Side-chain requirements for a minibinder against NusB

This site on NusB, a bacterial transcription antitermination protein (here from Pseudomonadota), asks a binder to match several kinds of chemistry at once. Acidic and basic side chains crowd together, so a charge that attracts one may repel its neighbor. Elsewhere, tyrosines and aliphatic residues offer nonpolar surface beside a glycine-containing loop.

Target sequence: MPAEAKKPAPKAGRSRRKSRELVLKGIYLGLMNQKDTSVIIRELADDPDFDRADYEYFRQLLEGVAESIDELDARLAGLLDRQVSELSPIEHAILCIAAYELIHDVTIPYRVAINEGVELAKLYGGTDGHKYVNGVLDKIAAEARPDEFQRGRR

Starting binder, 82 residues: SEEEKERLRQEFRQEQNKKFLSIVDLQSAKRLAARAAAGAEPEEEDDAADAIGDEETRKLFQKFHEQYLIDLKKLEERLAKL

Co-folded model of the target and the binder:
């Protein structure tokens, strides 16, 4: 049987999950080293998954997190059971990405934003980091999306 | 001094970022190799091939995280003595 019977891959530049992975890498490539997002995007163009990502969503998310980082850290600091400085860089970056989606992109259902953050934590984080990430993101969702969150938690 | 403490923090962050990115580079290489072995087209997503490559690097990310926490504690003890 030819492989053509498989579900076709998303159109080039369409995978939002790959977009979120690239944003995580972008935070490590440059946001922590104060590079402009345009430089980060250019460096990530060499990533083998760049053509599989939804480019417009990747750019929006990277730029949005970069522009909002101080706000995102302030929101996290109010909800964490520890100092932001006590988070691993992986957990910190994942929380910023997912928090940005929860706060600033209402077109993404809150359960999707949380699930994608948890999946990043499973792939890149410590053994139980996804449980911690899930708990923090629940708190952010309750604050940012109170009506949607109440319906989903019942 | 506070300048020396901040220098040590920056060196720690740079070292840890370099370690993380080296595992990311390995992940990318293993995904490419697994996709090529499976015959995947450049634009075709191959979740099964990625899962195989990612299994190998997921443990490295977990070890990175464990070692990061140990090294952070050592850094904090060193900073407290300055």
């Amino acid at each position: 049987m030819p492989a053509e019977a498989k579900k076709p891959a998303p159109k080039a530049g369409r995978s939002r999950r790959k977009s979120r992975e690239l944003v995580l890498k972008g935070i490590y490539l440059g946001l922590m080293n104060q590079k402009d997002t345009s430089v980060i995007i250019r460096e990530l163009a060499d990533d083998p998954d760049f053509d599989r990502a939804d480019y417009e969503y990747f750019r929006q998310l990277l730029e949005g997190v970069a522009e909002s980082i101080d706000e995102l850290d302030a929101r996290l600091a109010g909800l964490l059971d520890r100092q932001v400085s006590e988070l691993s860089p992986i957990e910190h970056a994942i929380l910023c990405i997912a928090a940005y989606e929860l706060i600033h992109d209402v077109t993404i259902p809150y359960r999707v934003a949380i699930n994608e953050g948890v999946e990043l934590a499973k792939l890149y984080g410590g053994t139980d980091g996804h449980k911690y990430v899930n708990g923090v993101l629940d708190k952010i969702a309750a604050e940012a999306r109170p009506d949607e969150f109440q319906r989903g938690r019942r | 001094s506070e300048e020396e403490k901040e220098r040590l923090r920056q060196e720690f962050r740079q070292e840890q970022n370099k370690k993380f990115l080296s595992i990311v580079d390995l992940q990318s290489a293993k995904r490419l190799a697994a996709r090529a072995a499976a015959g995947a087209e450049p634009e075709e997503e191959d979740d099964a091939a990625d899962a195989i490559g990612d299994e190998e690097t997921r443990k490295l990310f977990q070890k990175f995280h464990e070692q990061y926490l140990i090294d952070l504690k050592k850094l904090e003890e060193r900073l407290a003595k300055l």

All structures, and all judgments of whether binding rises, falls or stays level, are computed rather than measured. Each design is made from and compared with the incumbent, the best design so far, and its substitutions carry forward only if it takes that place. Residues belong to the binder unless identified as the target's.

R35E is predicted to bind far more weakly than the incumbent. On helix 1, R35 forms a salt bridge with target D49 and lies against target R52, despite the positive charges of that residue and target K18. Glutamate only grazes target R52. An acid might seem suited to these basic neighbors, but it pairs with neither and gives up both the bridge and the packing.

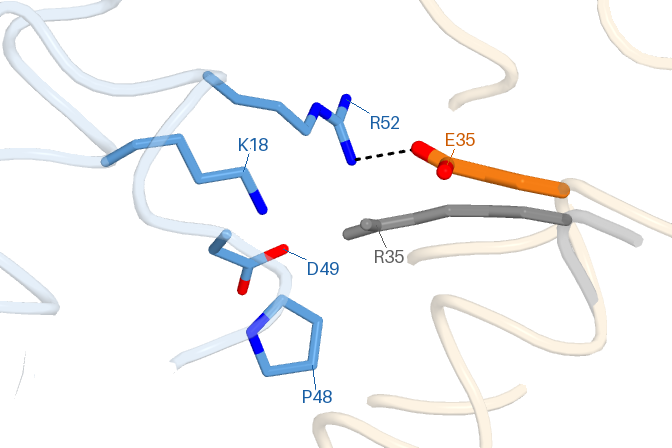
R35E near target K18, P48, D49 and R52, with the old side chain in gray, the new one in orange and target residues in blue. Throughout, dashed lines are the polar contacts of just the one model drawn; a bond that most other predictions lack is treated as absent in the text.

When R31V/D50E/E66R/Y68E is introduced, predicted binding declines. Position 31 trades salt bridges with target E21 and D49 for contact with target P48. The acid at 50 switches from target K18 to R52 and approaches the like charge of target D49. R66 has no stable partner, while E68 keeps the tyrosine's contacts with target S88 and P89. The binder also shifts, so the lost bridges are only one plausible cause.

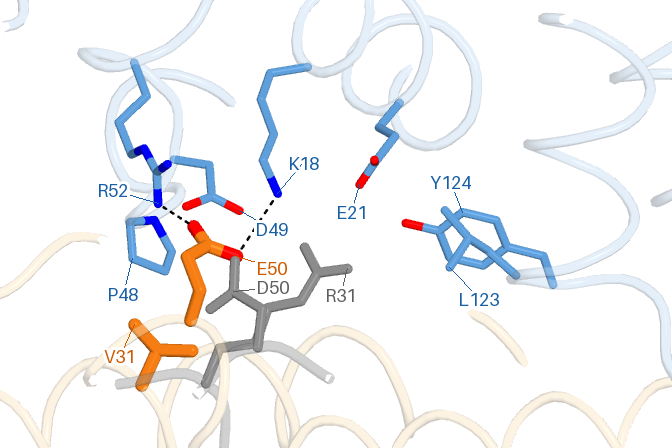
R31V and D50E among target K18, E21, P48, D49 and R52.

Predicted affinity after L21V is essentially unchanged. Valine rests against target L29 as leucine does, although N17 loses contact with target Y28. A smaller aliphatic side chain appears sufficient here.

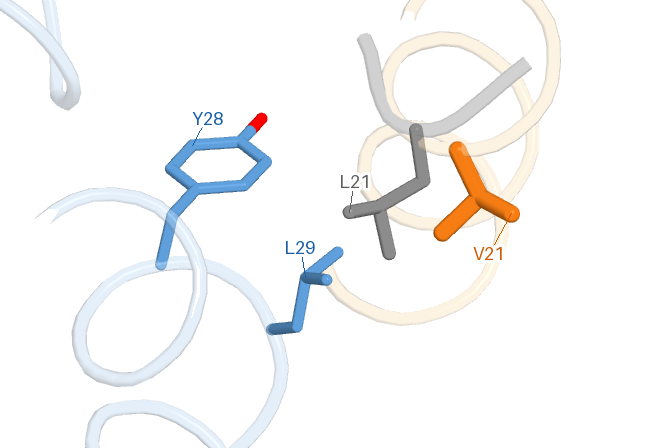
L21V beside target Y28 and L29.

E43W weakens the modelled interaction. E43, on helix 2, only brushes target A12, and tryptophan finds no lasting contact. Farther away, Q27 exchanges its hydrogen bond to target Y124 for one to the backbone of target L123, and S28 leaves target P48. The cost seems indirect, since the local contacts do not explain it.

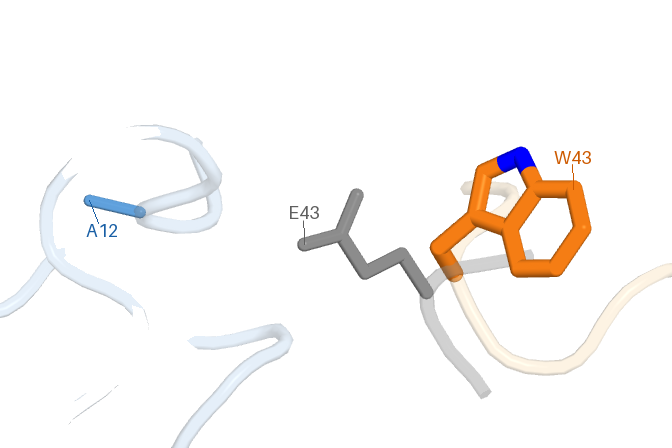
E43W with target A12.

Against NusB, E43H/E45L/F61L/Y68L makes for a far worse predicted binder. The variant cannot be placed reliably, so its contacts are unknown. In the incumbent the two acids are peripheral, whereas F61 meets target Y124 and Y68 covers target S88 and P89. Lost aromatic packing may contribute, but no substitution is isolated.

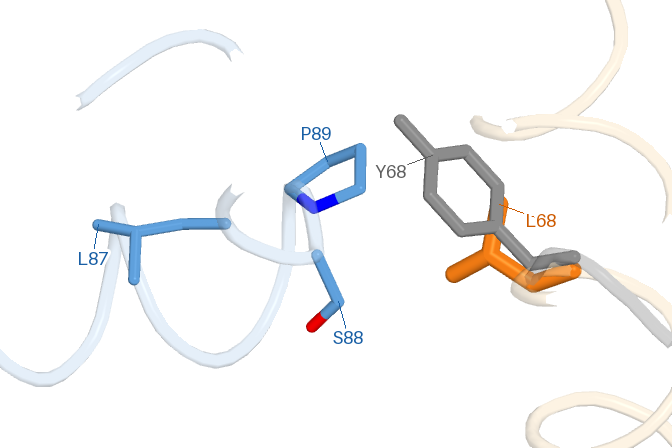
Y68L with target L87, S88 and P89.

The F20V/E44W/D54I/Y68S variant is expected to bind far worse than the incumbent, and it yields no dependable model of the complex. It shrinks F20, which lies against target Y28 and I90, and removes the Y68 ring. It also replaces D54, next to target L123, and the marginal E44. Losing two large packing groups is a likely, though unproven, cause.

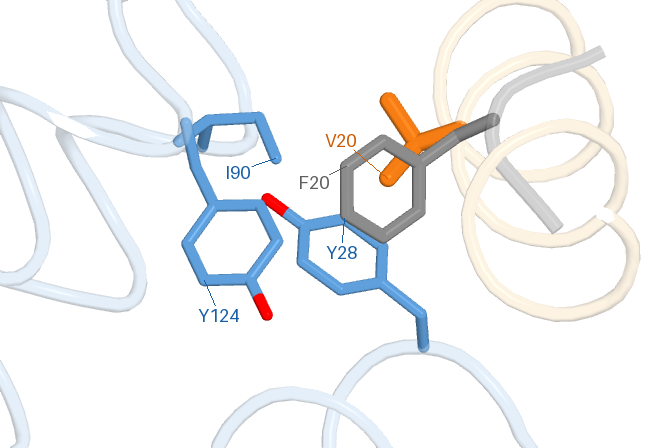
F20V with target Y28, I90 and Y124.

Compared with the incumbent, F20H/E43D is far weaker in the prediction, with no well-defined binding geometry. E43D conserves a charge at the edge of the interface, whereas F20H puts a smaller, polar ring where phenylalanine meets target Y28 and I90. That suggests a need for hydrophobic bulk at 20, although E43W cautions against dismissing position 43.

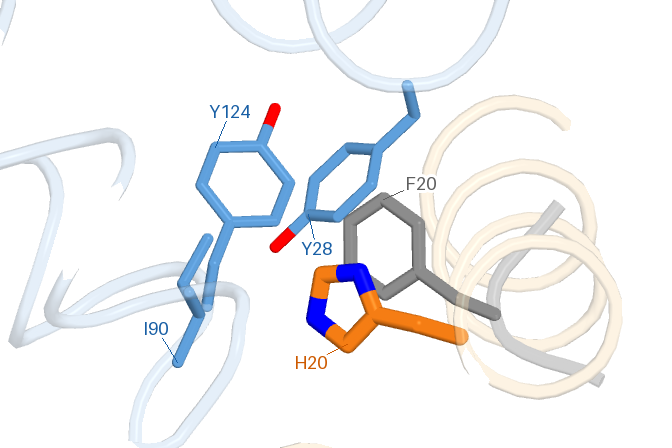
F20H with target Y28, I90 and Y124.

With Q27N/R58Y in place, computed binding falls sharply and the binder's placement becomes uncertain. Q27 both hydrogen-bonds to and lies against target Y124, and asparagine, one methylene shorter, may not reach. R58 only skims target K122 and L123, but a rigid ring there could also interfere.

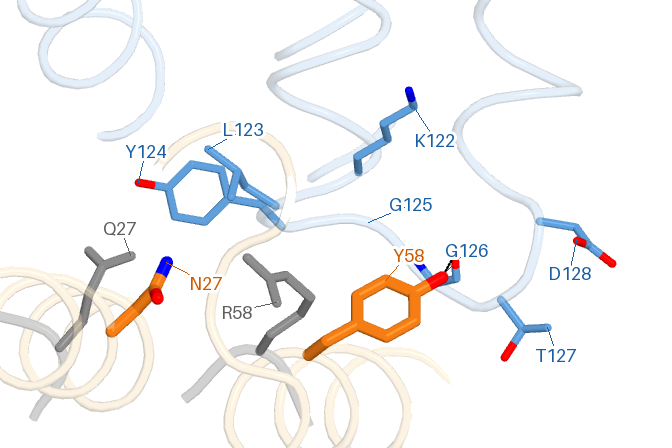
Q27N and R58Y along target K122, L123, Y124 and G125.

Expected affinity after Q27V/R31Y/R58K/F64I is greatly reduced, and no trustworthy complex emerges. The design removes the amide that bonds to target Y124 and the charge that pairs with target E21 and D49. These losses are likelier causes than the changes to R58 and F64, which have little or no contact in the incumbent.

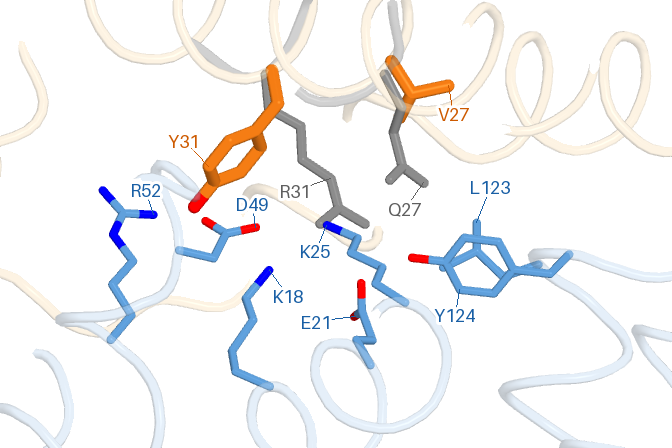
Q27V and R31Y, overlaid on the incumbent's pose, with target E21, K25, D49 and Y124.

The predicted effect of N17Y/L21I is a weaker interaction. Y17 extends the asparagine's contact with target Y28 to target L29 and M32, while I21 no longer holds target L29. The binder shifts, separating S28 from target P48 and D54 from target L123. Added packing in one place apparently need not improve the overall fit.

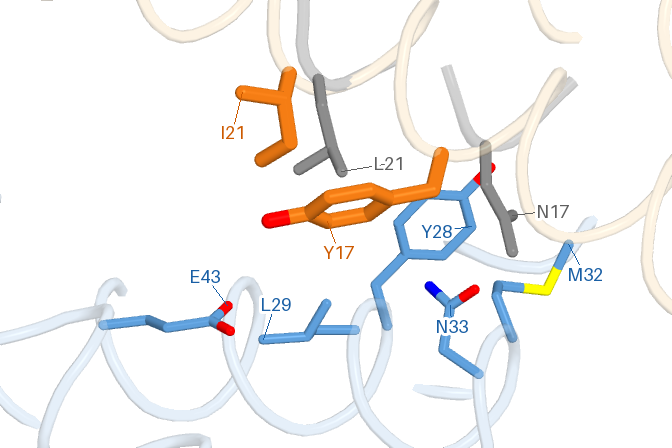
N17Y and L21I beside target Y28, L29, M32 and N33.

L21E/L32Q/R35K/H65R gives a worse binder by computation. E21 still touches target L29, and R65 gains a salt bridge with target E91. However, Q32 retains little of the leucine's contact with target P48, and K35 keeps none of the arginine's partners. Those losses may outweigh the new bridge, and positive charge alone does not appear to reproduce R35.

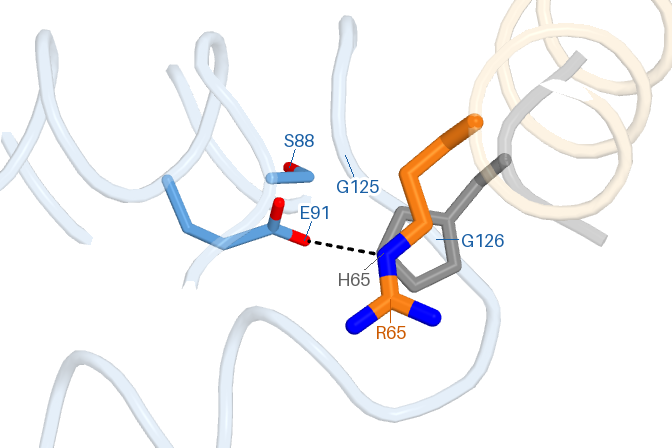
H65R with target S88, E91, G125 and G126.

The Q27F/R35N variant is predicted to be a far worse binder than the incumbent, with no credible docked arrangement. Phenylalanine cannot supply the Q27 hydrogen bond to target Y124, and asparagine lacks the length and charge with which R35 reaches target D49. Either substitution could be responsible.

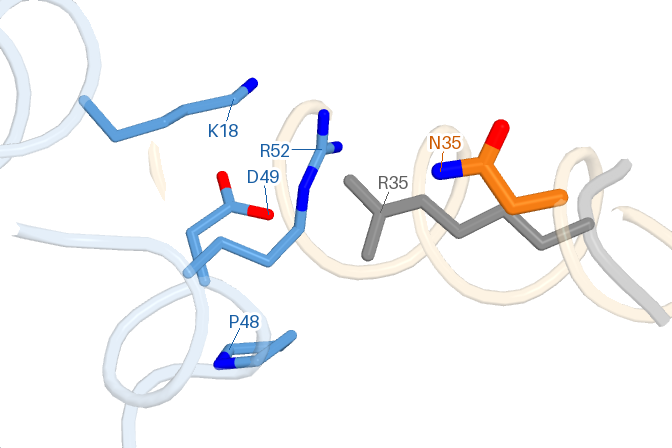
R35N near target K18, P48, D49 and R52.

Set against the incumbent, H65N is predicted to bind far more strongly, and it becomes the new incumbent. Histidine simply rests on target G125 and G126. Asparagine keeps those contacts, adds packing with target S88 and I90, and hydrogen-bonds to target S88 and the backbone of target Y124. Nearby on helix 2, F64 now meets target Y28, R58 meets target L123 and E66 bonds to target T127. The compact amide probably lets this helix seat more closely against the loop.

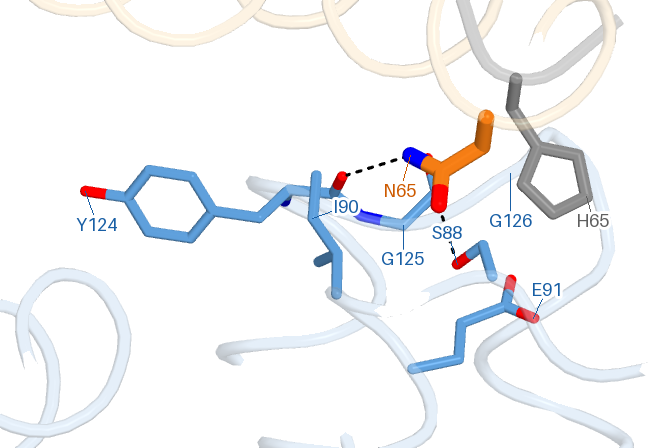
H65N among target S88, I90, Y124, G125 and G126.

When D54S/R58I is introduced, predicted binding holds steady. Serine gives up most of the aspartate's contact with target L123. Isoleucine retains the arginine's contact with that leucine but not with target K122. Either both changes are tolerated or their effects cancel.

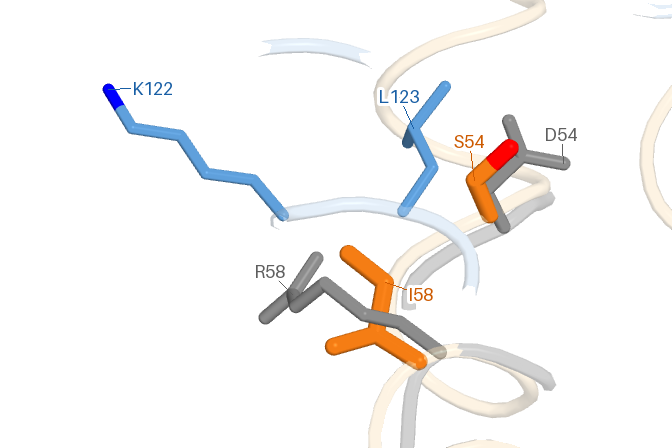
D54S and R58I beside target K122 and L123.

Computed affinity after Q16W/E44D/D46E/L82Q is about the same. Position 16, previously in slight contact, gains a backbone hydrogen bond to target Y28. E46 preserves the aspartate's salt bridge with target R52, and positions 44 and 82 remain unengaged. Largely conservative or noncontacting changes fit the neutral result.

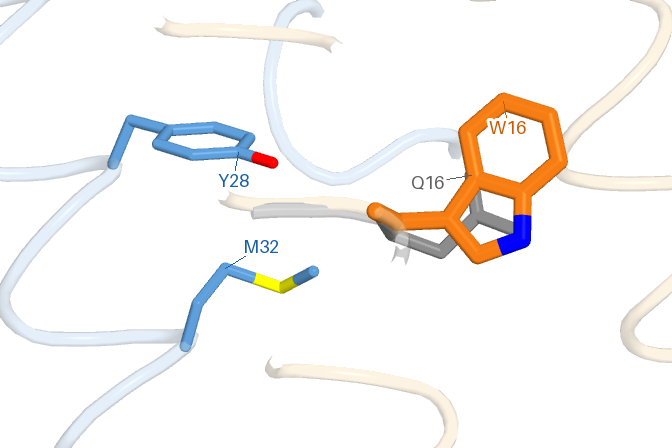
Q16W with target Y28 and M32.

N17I/D46K strengthens the modelled interaction, and both substitutions carry forward. I17 replaces a hydrogen bond to target N33 with packing against target M32 and N33. K46 loses the salt bridge with target R52 and lies against it despite their like charges, but E43 and D47 now pair with that arginine. Q14 also bonds to target N33, while L21 and L32 lose their packing. The gain could come from nonpolar contact at 17, the rearranged bridges or both.

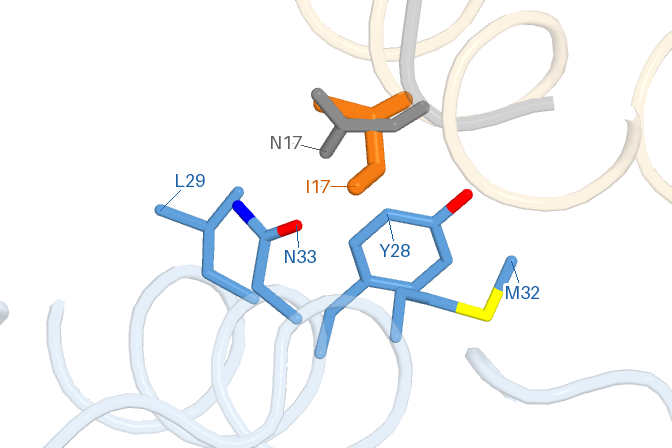
N17I beside target Y28, L29, M32 and N33.

P42S/K46M/R58I/L72K makes for a better predicted binder and becomes the incumbent. M46 keeps the packing against target R52 without the lysine's positive charge. I58 contacts target L123 and releases target K122. S42, in a loop, has no regular partner, and position 72 still only grazes target S85. Relief of repulsion at 46 is a reasonable inference, particularly as R58I was neutral alongside D54S, but no design isolates it.

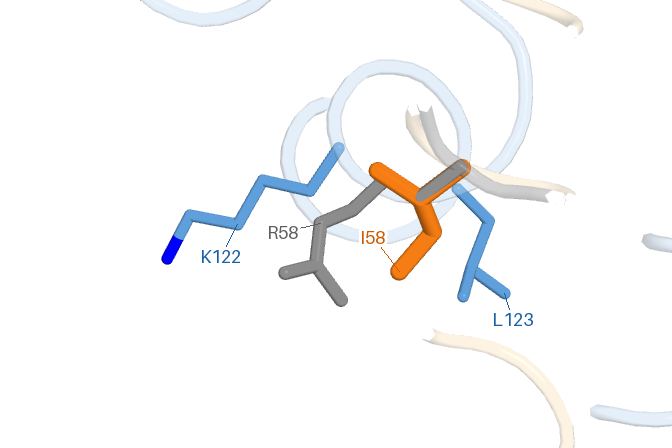
R58I with target K122 and L123.

The R31K/E41N variant is expected to bind about as well as the incumbent. K31 keeps the bridge to target D49, loses that to target E21 and approaches target K25, while position 41 stays out of contact. R35 exchanges its own bridge for a hydrogen bond to the backbone of target P48. With both positions still basic, this network seems able to rearrange.

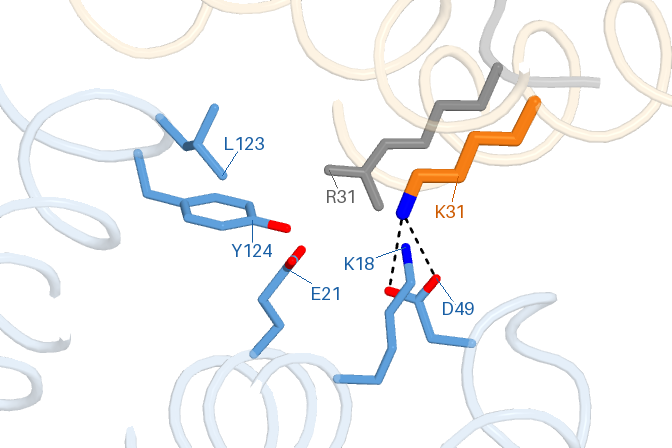
R31K near target K18, E21 and D49.

D47N/F61L is roughly equivalent to the incumbent in predicted binding. N47 loses the salt bridge with target R52, which has other acidic partners in the incumbent. Leucine packs against target Y124 as phenylalanine does, suggesting that position 61 needs no aromatic ring in this background.

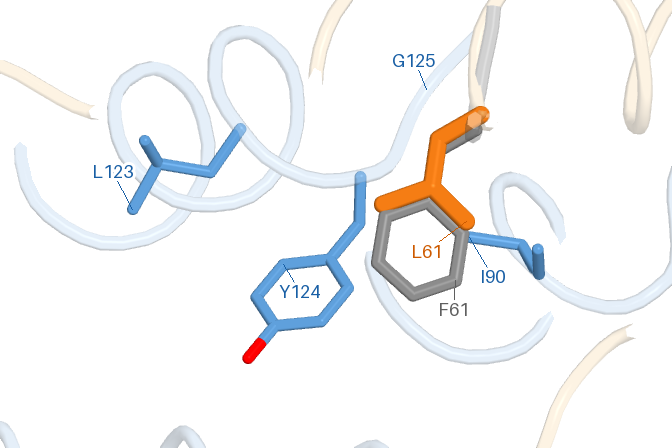
F61L with target I90, L123, Y124 and G125.

The best design overall carries N17I/P42S/D46M/R58I/H65N/L72K. It is predicted to bind far better than the starting design, and its interface is modelled with confidence.

Final sequence: SEEEKERLRQEFRQEQIKKFLSIVDLQSAKRLAARAAAGAESEEEMDAADAIGDEETIKLFQKFNEQYLIDKKKLEERLAKL

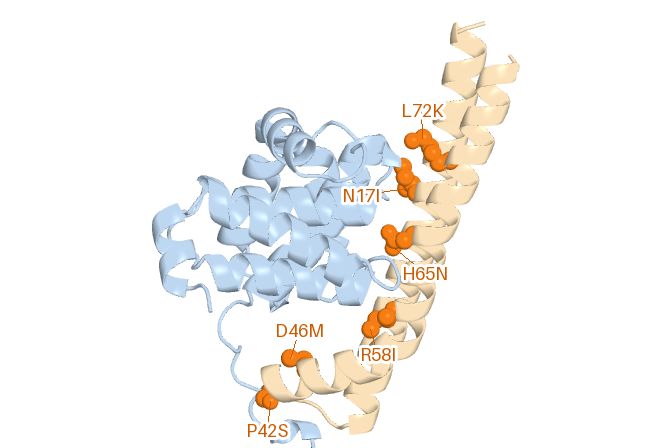
The final complex, with the target in pale blue, the binder in pale orange and side chains that differ from the start as orange spheres.

The predictions most clearly favor asparagine at 65, the only substitution to bring a gain on its own. Its small amide links target S88 to the backbone of target Y124 and G125. They also favor keeping F20 against target Y28 and I90, Q27 bonded to target Y124, and Y68 over target S88 and P89, although that evidence comes from combined substitutions. Nonpolar side chains suit position 17, as isoleucine against target M32, and position 61, as phenylalanine or leucine against target Y124.

In the charged patch, the predictions favor arginine or lysine at 31 and arginine at 35 near target D49, with uncharged methionine at 46 and nearby acids around target R52. They disfavor an acid at 35 and tryptophan at 43. Combinations that shrink the rings at 20 or 68, replace Q27, or remove the positive charge at 31 or 35 are also predicted to weaken binding.